User: The target is dihydrofolate reductase: MLGLIWAQGHDRAIGRDGAMAWHVPEDMAFFRTMTTGHPVIMGRKTWESLGEKYRPLPGRQNIVVTRNPGYFANGALLAPSVEEAYSLARMSAKAATGEDDPLVWVMGGGQIYAAALELADGVVVTDIDLEVPGADTFAPHIPFDWETVSSDPERGWHTSTNGTRYRMSVYRKKRSGFNPGGQIGH
The starting design is a 63-residue minibinder: KKFKLTKQQKKILKKFIKHLPHLRIAAQFVLDMIGEDDLVEKVKDMSPKELKEFIEEYIKKNN

Modelled complex:
Amino acid sequence: MLGLIWAQGHDRAIGRDGAMAWHVPEDMAFFRTMTTGHPVIMGRKTWESLGEKYRPLPGRQNIVVTRNPGYFANGALLAPSVEEAYSLARMSAKAATGEDDPLVWVMGGGQIYAAALELADGVVVTDIDLEVPGADTFAPHIPFDWETVSSDPERGWHTSTNGTRYRMSVYRKKRSGFNPGGQIGH
Amino acid sequence: KKFKLTKQQKKILKKFIKHLPHLRIAAQFVLDMIGEDDLVEKVKDMSPKELKEFIEEYIKKNN
């Protein structure tokens, strides 16, 4: 199973000058809870943004997507594409847990999210109710053939301890209309 | 839609119960992935306490 996870400001802004433009402790805790114990796939720029003492992310198999086979990412696996990174992540998680279809996360950046959407089973998005003037990195649009499964809160916003408003949403690909609800008959 | 929970699905749900800043959306993500569409809808209006009790009972019944 492949999940994408990100937080975005207004207009899908995810970064400015190589860094996140906000601090929402509840979203950081949510990200840690969702990803810990699972492999995480990221692009080189996202890996480099983590700061040296925080990479690799603890309790997670880190996989860095880069086309440079000579790139050095101490404590991470390298893959030349999202497809190969996902294959490596599945093998690593299966060896560690014995699960046939382990949960694997993609954690960015915008180019890596866009590539991963073709493989993804679900997307989790935190919307941060902030404008990000000068944003230079953006999340992909959720594709037309995807739908919202749920939002938290269902209506309106949570308020962080620092006053910033945020909400979380889960998306999936729209199901075929041929067998609605997964039931047959009665 | 009548699956036994896998070891991984049980582990994910148990993890969410223990570390709960947004249990509902995390639970709905897992319930959707396992095809429990009716339960995704059912839990949307639950309080955090109601949801924790529901998930604990669900895991117990589907063990």
How does it sit on the target?

Advisor: The prediction finds no reliable placement for it. All structures here, and every rise or fall in binding, come from computation, with no measurement to confirm them.

User: What does the binder mutation D37E, in helix 3, do?

Advisor: Predicted affinity stays about level, so the start remains the working design. The side chain lengthens and keeps its negative charge, but the binder's placement is still uncertain.

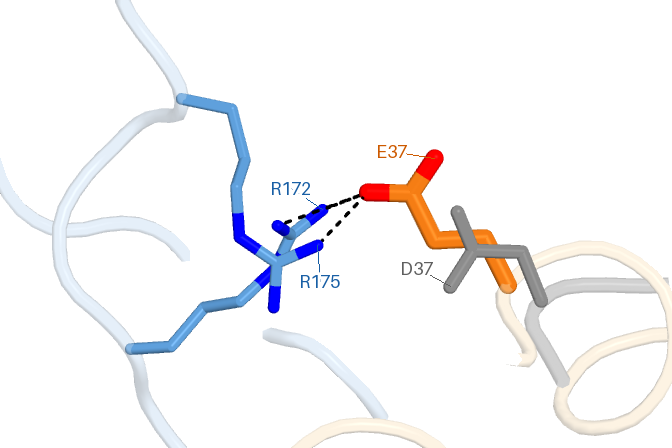
D37E near target R172 and R175, with the old side chain gray, the new one orange and target residues blue. Each close-up shows one of several predicted models, with close polar atoms joined by dashes; the text follows the consensus of the predictions, so the two can differ.

User: What about K15R in helix 1 with R24N in helix 2?

Advisor: The pair is computed to be unfavorable and is dropped. One mutation keeps a positive charge and the other removes one, but without a dependable pose, contacts cannot explain the result.

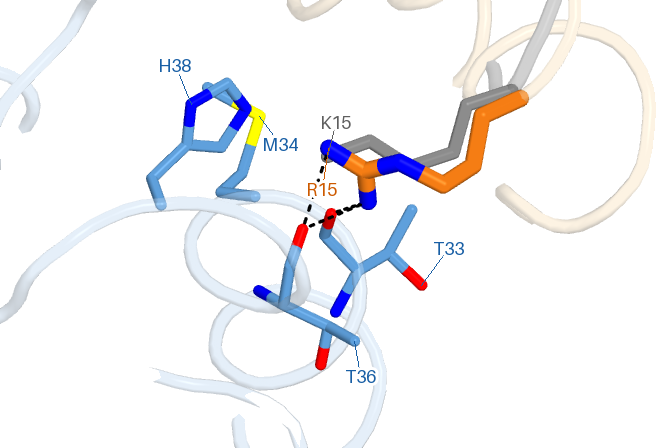
K15R with target T33, M34, T36 and H38.

User: And R24Y alone?

Advisor: It underperforms the start in silico. An aromatic ring replaces the charge, and the binder remains unplaced. Both trials that remove R24 fare worse, hinting that arginine is useful here.

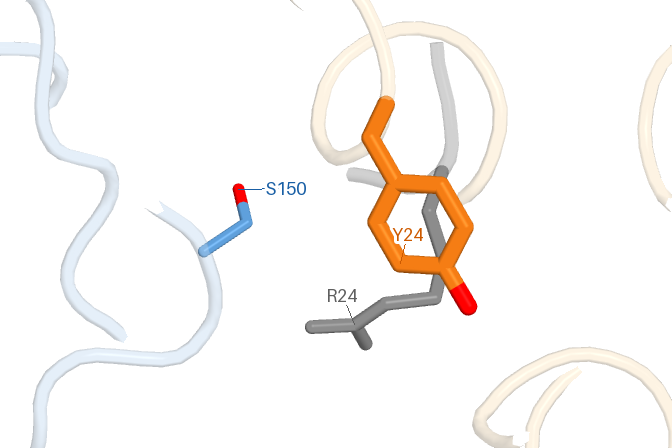
R24Y near target S150, with the old binder laid onto the new pose.

User: How does I12M, in helix 1, fare?

Advisor: Predicted affinity rises sharply, and this becomes the working design. The binder now has a defined pose, with its M12 against target H38 and L103. Methionine is unbranched and more flexible than isoleucine, which may help it settle against these side chains.

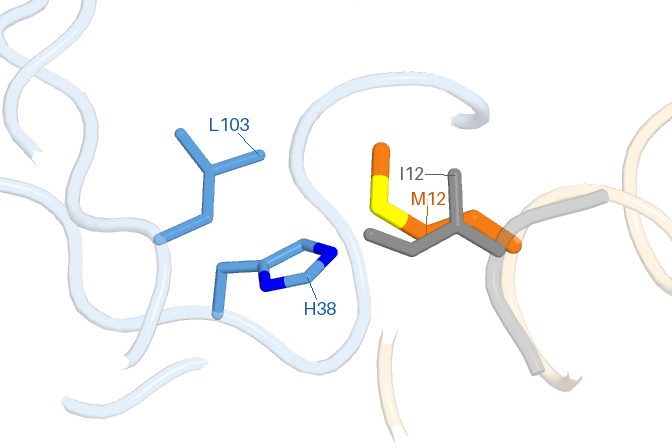
I12M with target H38 and L103.

User: What if that position takes a ring, M12F?

Advisor: The change is computed to be roughly neutral, so M12 stays. Phenylalanine trades target H38 and L103 for M34. Binder Q8 gains a hydrogen bond to target H38 and binder F16 meets target F30, but binder H22 loses target H158 and Y166. These gains and losses may cancel.

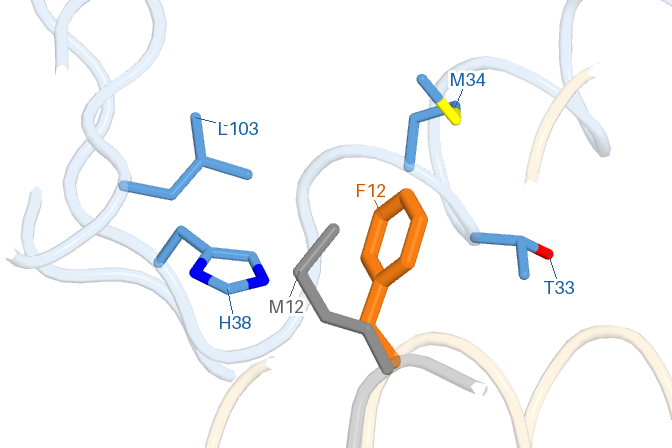
M12F with target T33, M34, H38 and L103.

User: What happens with Q8L, also in helix 1?

Advisor: It is expected to be a weaker binder and is set aside. Binder Q8 lies against target H38, E99, P102 and L103, and hydrogen-bonds to the L103 backbone. Leucine's nonpolar side chain cannot make that bond and also loses H38. That probably outweighs a new salt bridge between binder D37 and target R172.

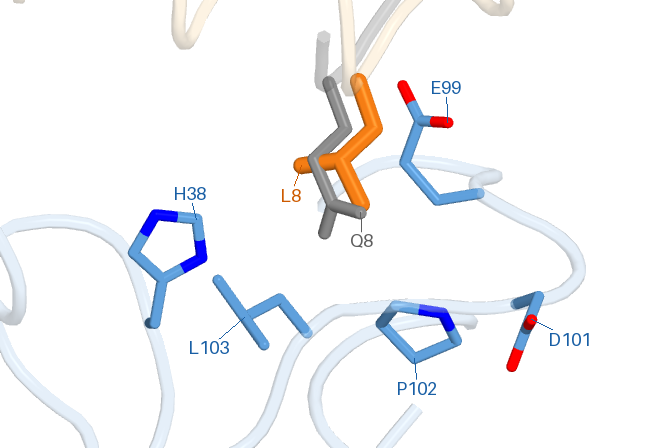
Q8L with target H38, E99, D101, P102 and L103.

User: And P21V, in the loop after helix 1?

Advisor: This variant is less likely to bind, by the model, so proline stays. Neither residue holds a steady contact with the target. A hydrogen bond to target E99 passes from binder T6 to K7, which explains little. Proline's rigidity may help shape the loop.

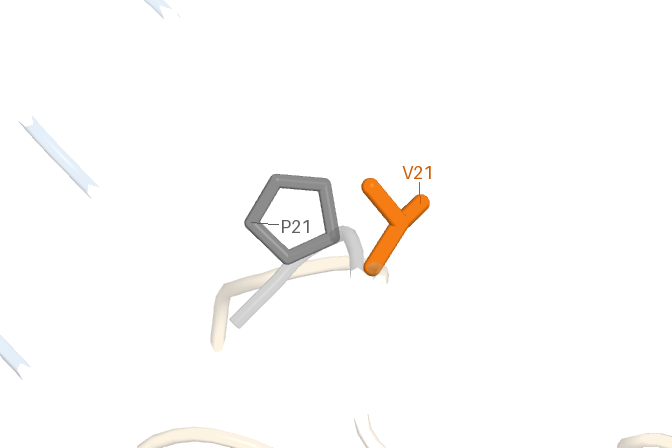
P21V, with no target residue close enough to draw.

User: Suppose Q8L is combined with E56K, in helix 4?

Advisor: Predicted affinity falls, and neither is kept. Leucine retains target H38 this time but again lacks the bond to the L103 backbone, and binder T6 loses its bond to target E99. Binder position 56 has no steady contact with either charge. The result resembles Q8L alone and says little about E56K.

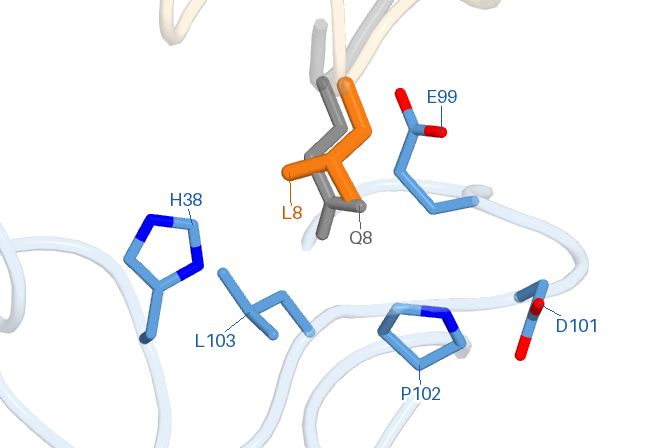
Q8L with target H38, E99, D101, P102 and L103.

User: What comes of K15Q with K61E, in helix 4?

Advisor: They perform about as well as the working design in silico, so it stands. Binder K15 rests on target T33 and hydrogen-bonds to the backbones of T33 and T36. Glutamine keeps only the T33 bond, while binder position 61 makes no lasting contact either way.

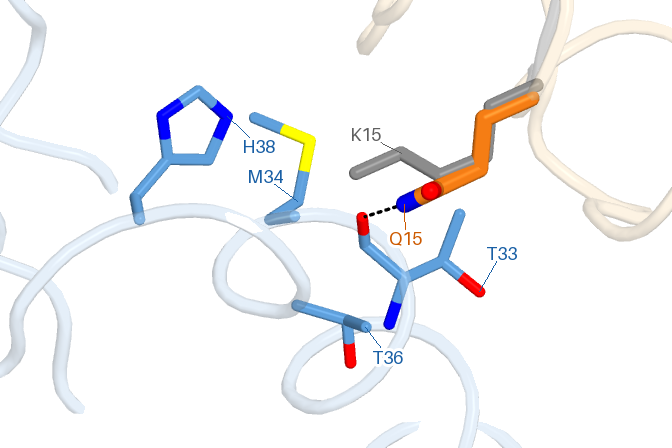
K15Q with target T33, M34, T36 and H38.

User: And K15Q with the loop mutation L20E?

Advisor: This is expected to be a much stronger binder, and both mutations enter the working design. Q15 again keeps only the bond to the target T33 backbone. Binder L20 has no steady contact, whereas E20 lies against target F30 and T33, and binder K7 gains a backbone hydrogen bond to target E99. Glutamate may rest its carbons on the target while leaving its charge in water. Neither mutation is tested alone, so the credit belongs to the pair.

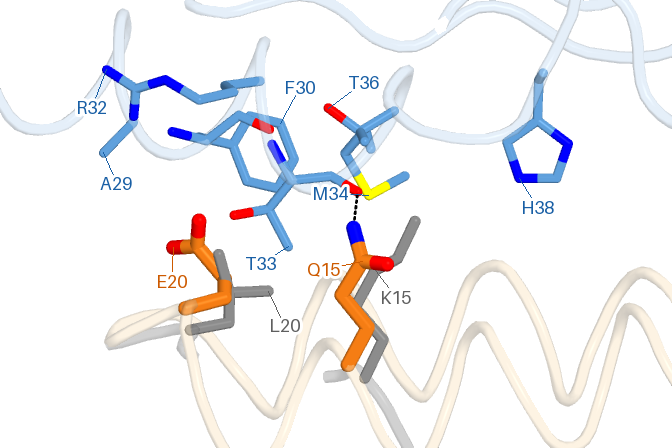
K15Q and L20E with target residues including F30, T33, M34 and T36.

User: What does I25W do in helix 2?

Advisor: It is computed to be strongly unfavorable and is discarded. Binder I25 nestles among target F30, S150, S151, D152, M168 and V170. With tryptophan, the binder no longer has a reliable pose, probably because the double ring is too large for this site.

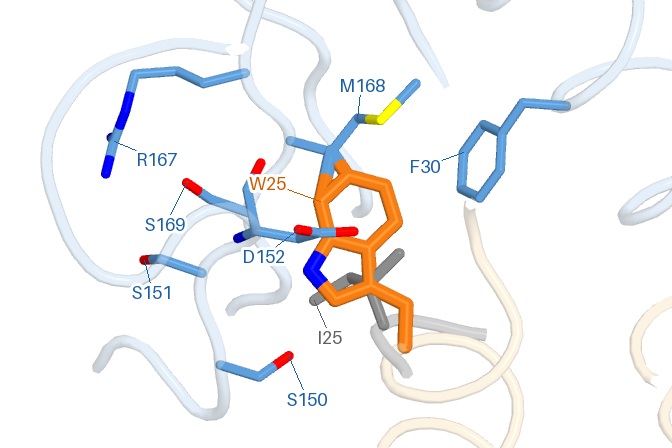
I25W with target residues including F30, S150, D152 and M168.

User: How about E56K by itself?

Advisor: It outperforms the working design in silico and is carried forward. Position 56 still has no steady target contact. Elsewhere, binder T6 meets target E99, binder M12 meets target M34, and binder Q8 moves to target G37, giving up H38, P102 and its L103 bond. The charge reversal may act through long-range electrostatics or the binder's fold, but the contacts do not establish a cause.

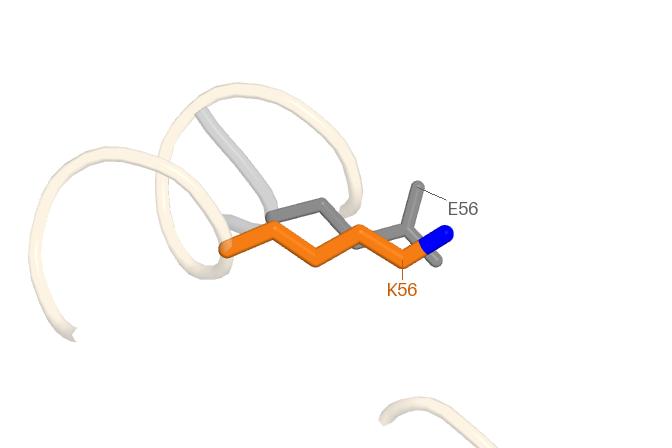
E56K, with no target residue close enough to draw.

User: What about I25L?

Advisor: Predicted affinity barely changes, and I25 stays. Leucine keeps the same target neighbors and adds S169, suggesting that the site accepts aliphatic side chains of this size. A few contacts lapse elsewhere, including the salt bridge from binder K44 to target E154.

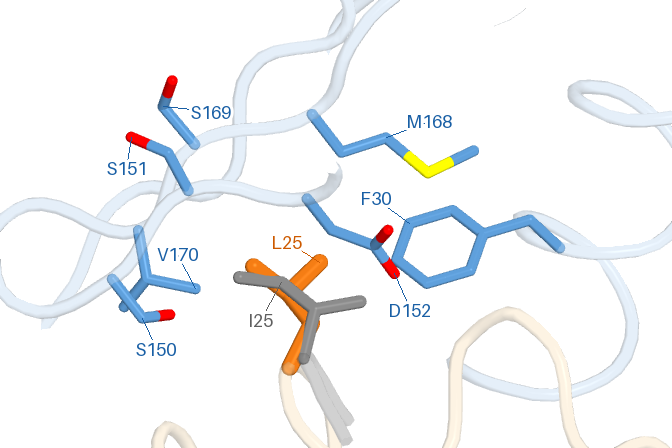
I25L with target residues including F30, D152, M168, S169 and V170.

User: And R24M with M33V, both in helix 2?

Advisor: The variant is far less likely to bind, by the model, and is rejected. Binder R24 forms a salt bridge with target D152 and a hydrogen bond to the S151 backbone, and uncharged methionine loses both. Binder M33 presses on target M1, L103 and D121, whereas the shorter valine only grazes the surface. The pose also shifts. Either loss could matter, and this trial cannot separate them.

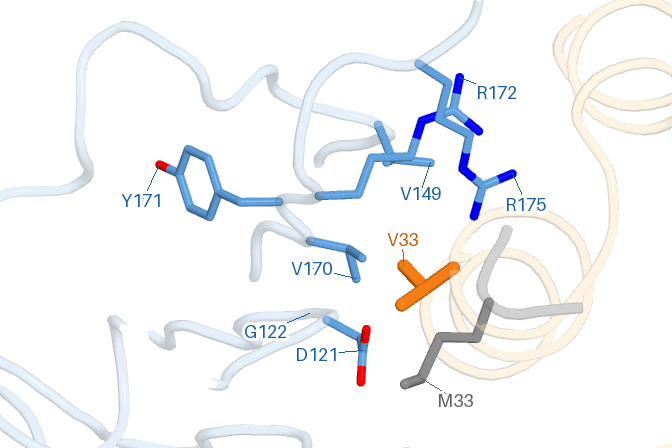
M33V with target residues including D121, G122, V170 and R172.

User: What does Q8L do alongside D32A, in helix 2?

Advisor: Predicted affinity drops, so the working design is unchanged. Binder L8 contacts target H38 and E99 in place of G37. Alanine at binder position 32 still touches target V149 but cannot form aspartate's salt bridges with R172 and R175. Binder F16 and H22 also lose target F30. The missing charge plausibly hurts, though Q8L is unfavorable alone in an earlier design and may contribute.

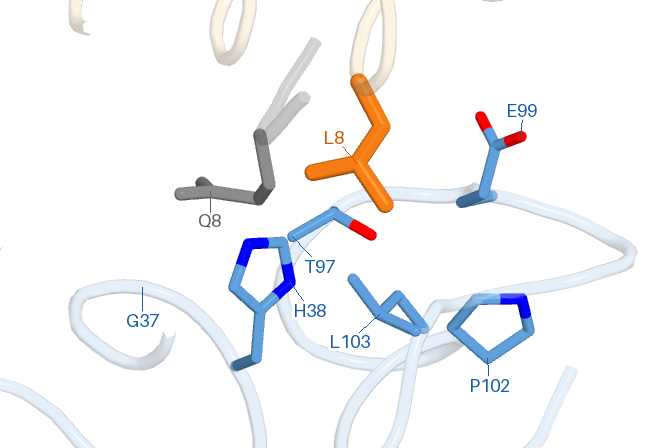
Q8L with target residues including G37, H38, E99 and L103.

User: Which design comes out best overall?

Advisor: The one carrying I12M, K15Q, L20E and E56K: KKFKLTKQQKKMLKQFIKHEPHLRIAAQFVLDMIGEDDLVEKVKDMSPKELKEFIKEYIKKNN
It has a confidently predicted interface and is expected to be a much stronger binder than the start.

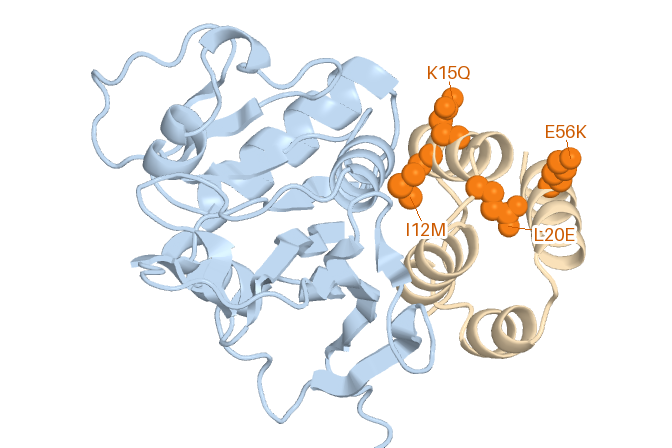
The final complex, with the target pale blue, the binder pale orange and side chains that differ from the start as orange spheres.

User: What does this target want from a binder?

Advisor: The predictions favor a hydrophobic center with matched charges around it. Binder F16, I25, F29 and M33 cover a surface that includes target F30, M34, L103 and V170, while binder H22 hydrogen-bonds to target D152 and Y166. F16, H22 and F29 are never varied, so their roles rest on contacts alone. Position 12 suits methionine or phenylalanine, and position 25 isoleucine or leucine.

Around that center, the modelled interface pairs binder R24 with target D152, binder K44 with target E154, and binder D32 and D37 with target R172 and R175. The predictions also favor Q8, P21, Q15 together with E20, and K56, although Q15 and E20 hold no steady contact in the final pose. They argue against tryptophan at 25, leucine at 8 and valine at 21, and, less certainly, against shortening M33 or removing the charges at 24 and 32.